Client: The target is the RNA-binding domain of transcription termination factor Rho from Helicobacter pylori: YILFTGILEIMPDGYGFLRGFDGSFSDGHNDTYVSPSQIRRFALRNGDIVTGQVRSPKDQEKYYALLKIEAINYLP

The starting antibody Fv, numbered sequentially along its heavy (HC) and light (LC) chains, is: VH: QITLKESGPTLVKPTQTLTLTCSFSGFSLNTPKIAVGWIRQPPGKALEWLALIDSNDKKYHTTSLKTRLTISKDTSKNQVVLTMTNMDPVDTATYYCARFDKPHIVFGYTPAIWGQGTTVTVSS VL: ELVLTQPPSVSAAPGQKVTISCSGSSSDGDYPDFSWYQQLPGTAPKLLIYDDDQRPSGIPDRFSGSKSGTSATLGITGLQTGDEADYYCGTWDDSLDEVVFGGGTELTVL

Predicted structure:
Amino acid sequence: YILFTGILEIMPDGYGFLRGFDGSFSDGHNDTYVSPSQIRRFALRNGDIVTGQVRSPKDQEKYYALLKIEAINYLP
Amino acid sequence: QITLKESGPTLVKPTQTLTLTCSFSGFSLNTPKIAVGWIRQPPGKALEWLALIDSNDKKYHTTSLKTRLTISKDTSKNQVVLTMTNMDPVDTATYYCARFDKPHIVFGYTPAIWGQGTTVTVSS
Amino acid sequence: ELVLTQPPSVSAAPGQKVTISCSGSSSDGDYPDFSWYQQLPGTAPKLLIYDDDQRPSGIPDRFSGSKSGTSATLGITGLQTGDEADYYCGTWDDSLDEVVFGGGTELTVL
């Protein structure tokens, strides 16, 4: 797995993306998907800085996937 | 109203091939993030997922039975067909067809709507 | 390969609360969203909970789901004799691209 830190943008449908610091908040090919269940379970908010384990996109997937949250706003 | 119904033989001899058809209504397998698949349950035992096929014709099979399973669809007939080769008495089970939903743009499918099942006995 | 472990049976009296656990064997690789199914005697399973804690329309709020770490929990409050059933957890094994079920839990309402 890969560790990644990004800024959470929550979409209207309740899922989110971790955006990279070097990118913008525009929809990019390397964004990391954050599931609605992860957002609910950890009470994540728009703009939170999330560090976690990610995997690369599988065939036919567009985004990385967040597998496990390690830190929120640099706190475990 | 969404329904799924299993059809096929109820008695199969060992070594024969089982063919089961799932006929469904109330949705189309052309719809994104929808799949149809099969789960079985031996008498008194746990649920075991077998296979599913999605709207993009991508097929998924449980690893332990992959060489014995074939799944296909006929979208114009709203049907999905499962074939399982080399049947054995341990394959005696109720076989369920289900609609699987993929709620996330990553990760996979969850069986959301189930048929009533068909019992298949494998015996000499 | 992800294995889901459930207690074989649980019991409680009418009106009480019961919880059923579902523990994933994998500590790492994949993030499963758990689902829960009720199978009444002689019937097909029915979806109770999806996405860890969401109820489909028509499922009463006395059924609840939660997740902590790699374990999911189904909670049932206000137990009724009609709740006697087998309960299964389920998830997606992201490493193998497979649907996985737990071994099932038999709920008895005494």

Consultant: All structures and binding outcomes here are computed predictions, not measurements.

Client: The first step is LC D51W. What happens?

Consultant: LC Asp51 forms a salt bridge and a backbone hydrogen bond with target Arg40. The replacement is predicted to be neutral, so the starting design remains the parent sequence. Tryptophan keeps only the backbone bond, suggesting that the bridge is dispensable or offset by new contacts elsewhere.

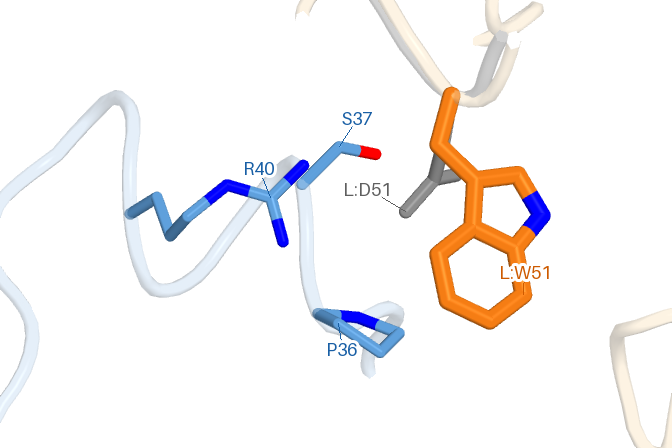
LC D51W near target Pro36, Ser37 and Arg40, with the old side chain gray, the new one orange and target residues blue. Each close-up shows one of several predicted models, with close polar atoms joined by dashes; the text goes by what most predictions agree on, which may be fewer bonds.

Client: What about HC P103I, in CDR-H3?

Consultant: HC Pro103 has no steady contact with Rho. The variant ranks slightly better and becomes the parent sequence. Isoleucine makes none either, but HC Ile105 trades target Phe17 for Tyr15, and HC Val106 reaches target Tyr63. Removing proline's rigid ring may let the loop settle differently.

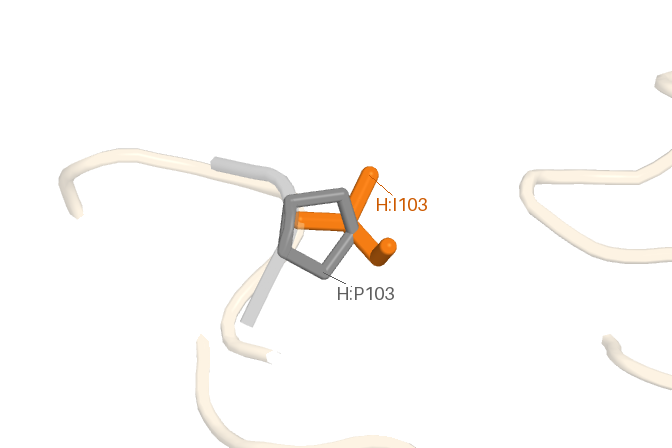
HC P103I, with no target residue close enough to draw.

Client: And HC P32S, in CDR-H1?

Consultant: This proline also lacks a lasting target contact. The design ranks about the same and is not kept. Serine finds no partner either, which may explain the indifference, although some contacts elsewhere lapse.

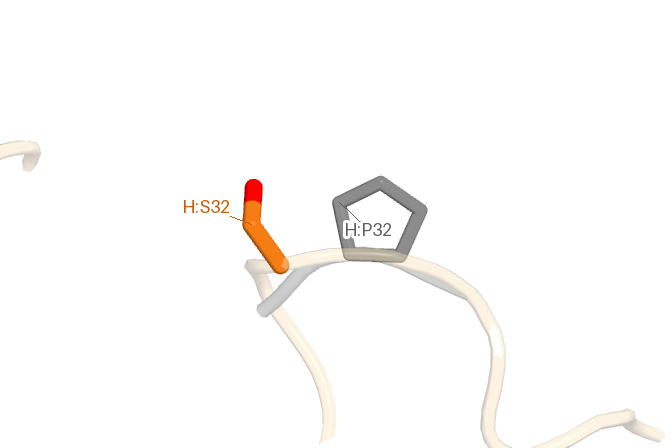
HC P32S, with no target residue nearby.

Client: In CDR-L2, LC Asp53 forms a salt bridge with target Arg40. What does LC D53E do?

Consultant: It is predicted to weaken binding, so aspartate stays. Glutamate keeps the bridge and rests against the arginine, but LC Gln54 loses its contact there, and HC Val106 loses target Arg55 and Tyr63. The longer side chain may shift how the antibody sits.

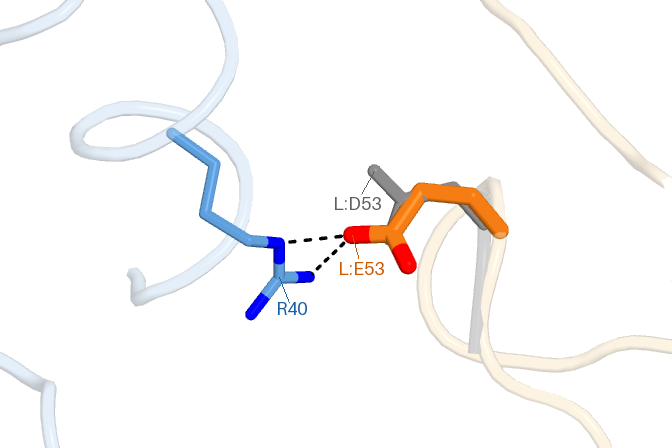
LC D53E beside target Arg40.

Client: How does HC P32S + HC I105L fare?

Consultant: HC Pro32 has no steady partner, while HC Ile105 lies against target Tyr15, Tyr33 and Tyr63. The pair is predicted to be neutral and is set aside. Leucine keeps those tyrosines and adds target Phe17, so this aromatic patch seems to accept either branched hydrophobic residue.

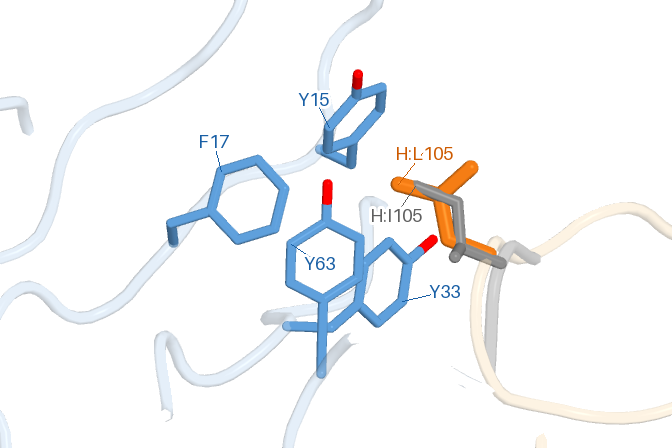
HC I105L among target Tyr15, Phe17, Tyr33 and Tyr63.

Client: LC Gln54 leans on target Arg40. What comes of LC Q54E?

Consultant: The ranking hardly moves, and the parent sequence stands. Glutamate adds a salt bridge to that arginine, but the cost of stripping water from the charges may cancel the gain.

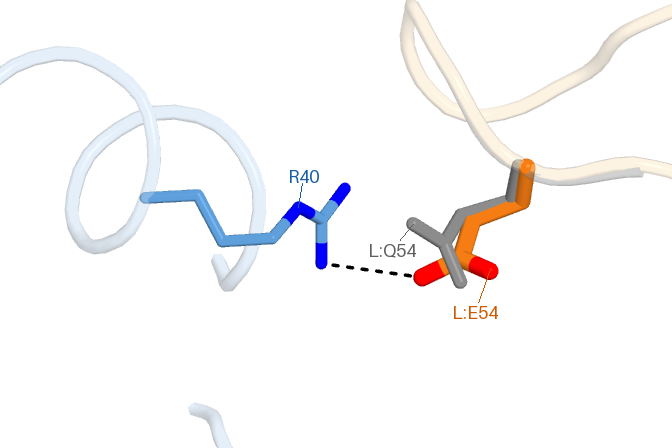
LC Q54E beside target Arg40.

Client: What about HC V106P + LC D94E?

Consultant: HC Val106 nestles among target Tyr33, Glu61, Tyr63 and Ala65, with a backbone hydrogen bond to Arg55. LC Asp94, in CDR-L3, forms salt bridges with target Arg55 and Lys58, lying against the first and bonding through its backbone to the second. The pair ranks far worse and is dropped. No reliable pose emerges, so new contacts are unknown. Proline might distort the loop, but this step cannot divide the blame.

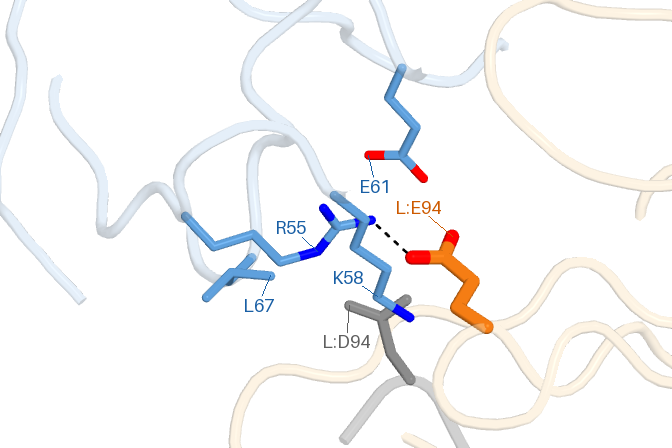
LC D94E with target Arg55, Lys58, Glu61 and Leu67.

Client: And HC V106Y + LC D97A?

Consultant: The valine sits as just described, and LC Asp97 pairs with target Lys58. This design is far less likely to bind, by the model, and is discarded. Its placement is too uncertain to read contacts. Crowding by tyrosine and the missing negative charge are both plausible causes.

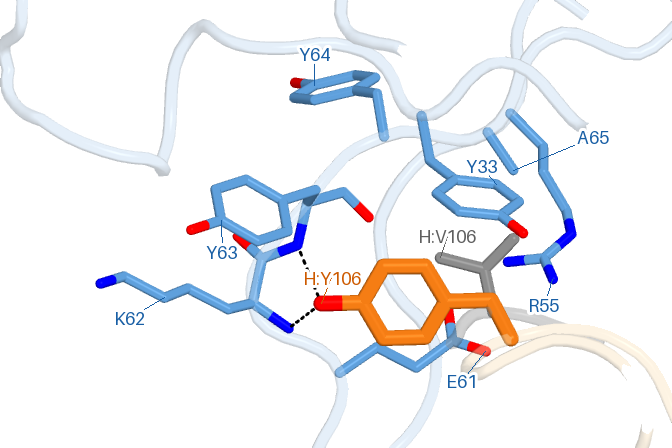
HC V106Y with target Tyr33, Arg55, Glu61, Tyr63 and Ala65.

Client: What does LC D94E do alone to the aspartate's pairing with target Arg55 and Lys58?

Consultant: It is predicted to impair binding, so the parent sequence stays. Glutamate preserves both salt bridges and the backbone bond but no longer lies against target Arg55, and HC Phe107 loses target Leu67. Length apparently matters here even with charge unchanged.

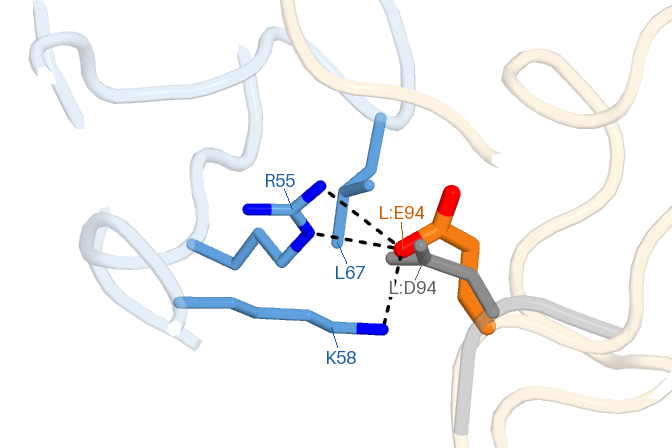
LC D94E with target Arg55, Lys58 and Leu67.

Client: And HC H104D + LC D94E?

Consultant: HC His104 touches and hydrogen-bonds to target Tyr33, while LC Asp94 holds its two basic partners. The combination is predicted to be strongly deleterious and is not kept. It yields no trustworthy pose. Since LC D94E alone costs less, putting a carboxylate beside that aromatic ring probably adds harm.

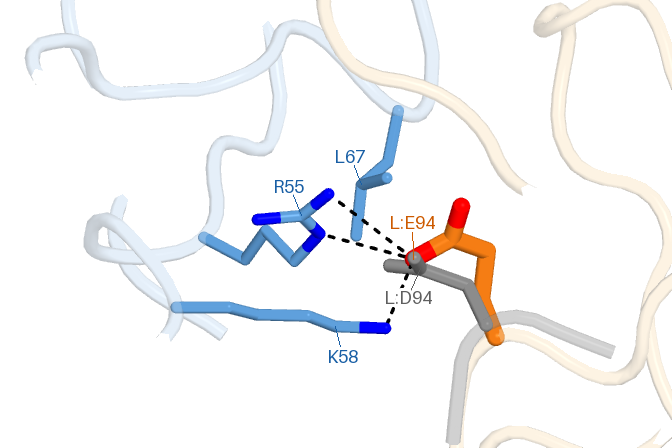
LC D94E near target Arg55, Lys58 and Leu67.

Client: How about HC V106M + HC F107V?

Consultant: Both old residues touch target Tyr33 and Ala65, and HC Phe107 also reaches target Leu67. Binding is predicted to weaken greatly, so neither is carried forward. The complex cannot be modelled with confidence. A longer residue followed by a smaller one may spoil the loop's fit despite staying hydrophobic.

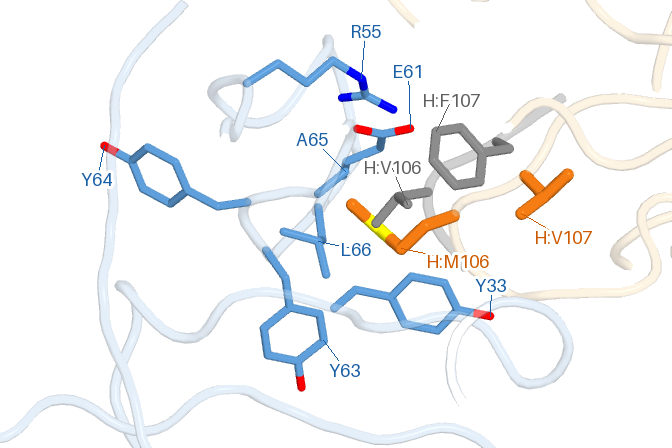
HC V106M + HC F107V with target Tyr33, Arg55, Glu61, Tyr63 and Ala65.

Client: What happens with HC I105P + HC V106F?

Consultant: HC Ile105 meets the three target tyrosines, and HC Val106 fills the adjoining site by target Ala65. The variant ranks worse and is dropped. Proline retains only target Tyr33, and phenylalanine loses target Ala65. Thinner hydrophobic coverage is a likely cause, though neither replacement is isolated.

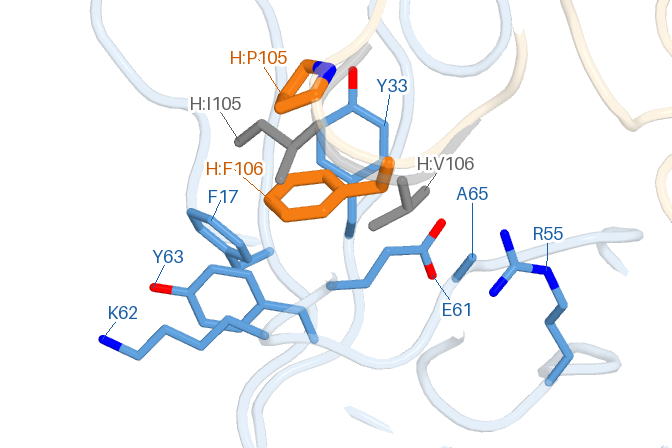
HC I105P + HC V106F with target Phe17, Tyr33, Glu61, Tyr63 and Ala65.

Client: And HC I105L + HC F107W?

Consultant: The isoleucine touches target Tyr15, Tyr33 and Tyr63, and the phenylalanine target Tyr33, Ala65 and Leu67. This pair is predicted to improve binding and enters the parent sequence. Leucine again adds target Phe17. Tryptophan exchanges target Leu67 for Ser35 and gains a backbone hydrogen bond to Glu61. Leucine is neutral alongside HC P32S, so the larger ring probably drives the gain, perhaps with leucine's help.

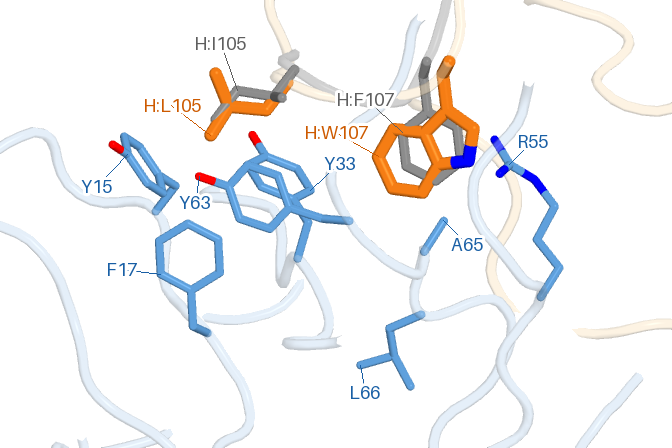
HC I105L + HC F107W with target Tyr15, Phe17, Tyr33, Tyr63 and Ala65.

Client: HC Thr31, in CDR-H1, has no steady target contact. What does HC T31N do?

Consultant: It makes the design less likely to bind, by the model, and the parent sequence stands. Asparagine has no partner either, yet HC Val106 and Trp107 lose target Glu61, and the tryptophan also loses target Tyr33. The effect seems indirect.

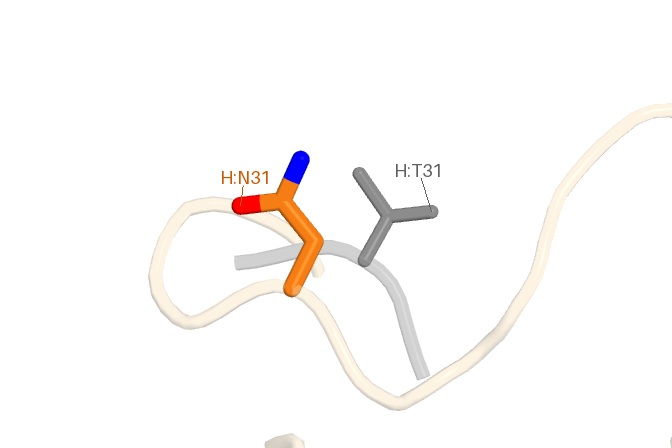
HC T31N, with no target residue within drawing range.

Client: What about HC V106Q + HC W107L?

Consultant: Between them, the old residues cover target Tyr33, Ser35, Glu61, Tyr63 and Ala65. The result ranks far worse and is discarded. Glutamine hydrogen-bonds to the backbone of target Lys62 and Tyr63, but leucine only grazes target Tyr33 and Ser35, and neither holds Ala65. HC Leu105 also loses target Tyr15 and Phe17. The new polar bonds apparently cannot repay the lost packing.

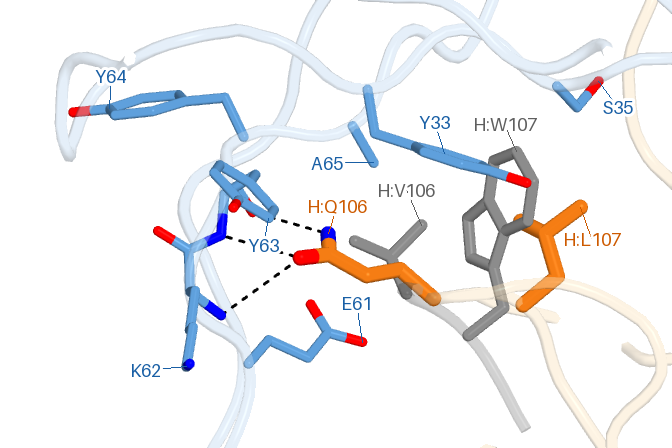
HC V106Q + HC W107L with target Tyr33, Ser35, Glu61, Lys62, Tyr63 and Ala65.

Client: And HC T31N + LC G29A?

Consultant: HC Thr31 has no steady partner, and LC Gly29, in CDR-L1, just brushes target Leu67. The pair is predicted to be slightly beneficial, and both join the parent sequence. Neither new residue holds on to Rho, so contacts do not explain this. Since HC T31N alone ranks worse, alanine presumably helps in this combination, perhaps by stiffening its loop.

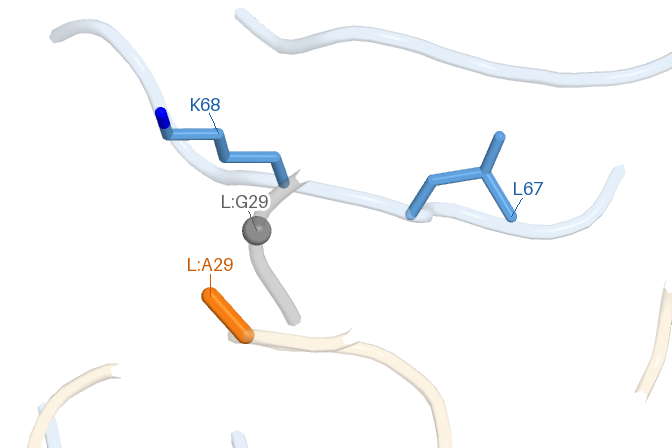
LC G29A near target Leu67 and Lys68.

Client: How does LC D30W + LC Y31V fare?

Consultant: LC Asp30 forms a salt bridge with target Arg41, touches Lys68 and hydrogen-bonds to the backbone of Ile69. LC Tyr31 skims target Leu67. The replacements are predicted to impair binding and are not kept. Tryptophan lies against target Tyr1, Gln53, Leu67 and Lys68, hydrogen-bonding to Tyr1, while valine has no steady contact. The aspartate's polar links vanish, and HC Trp107 loses target Tyr33, Ser35 and Glu61, which probably outweighs the new packing.

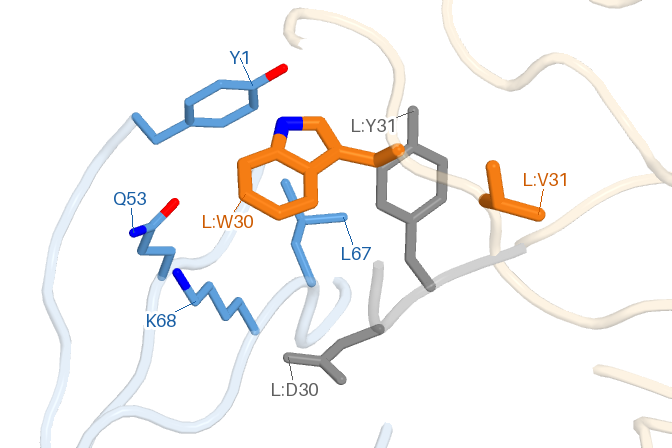
LC D30W + LC Y31V with target Tyr1, Gln53, Leu67 and Lys68, the old binder laid onto the new pose.

Client: Which design is best overall?

Consultant: The one carrying HC T31N + HC P103I + HC I105L + HC F107W + LC G29A. It ranks far better than the start, with moderate confidence in its predicted interface: VH: QITLKESGPTLVKPTQTLTLTCSFSGFSLNNPKIAVGWIRQPPGKALEWLALIDSNDKKYHTTSLKTRLTISKDTSKNQVVLTMTNMDPVDTATYYCARFDKIHLVWGYTPAIWGQGTTVTVSS VL: ELVLTQPPSVSAAPGQKVTISCSGSSSDADYPDFSWYQQLPGTAPKLLIYDDDQRPSGIPDRFSGSKSGTSATLGITGLQTGDEADYYCGTWDDSLDEVVFGGGTELTVL

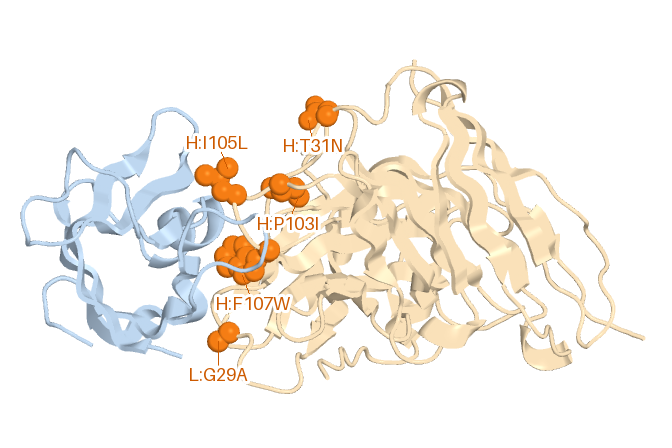
The final complex, with the target pale blue, the binder pale orange and side chains that differ from the start as orange spheres.

Client: What does this target want from a binder?

Consultant: The predictions favor a hydrophobic CDR-H3 tip over target Tyr15, Phe17, Tyr33, Tyr63 and Ala65: HC His104 for hydrogen bonding, leucine or isoleucine at HC 105, compact HC Val106, and a large aromatic, preferably tryptophan, at HC 107. Every design replacing that valine ranks worse, though each also carries a second replacement.

Around this core, they favor aspartates facing Rho's basic residues: LC Asp53 at target Arg40, LC Asp94 at target Arg55 and Lys58, and, less certainly, LC Asp97 at target Lys58 and LC Asp30 at target Arg41. Charge at LC 51 and 54 seems optional. They disfavor lengthening LC Asp53 or Asp94 to glutamate, and combinations that put proline or an acid in the CDR-H3 tip or shrink its aromatic residue.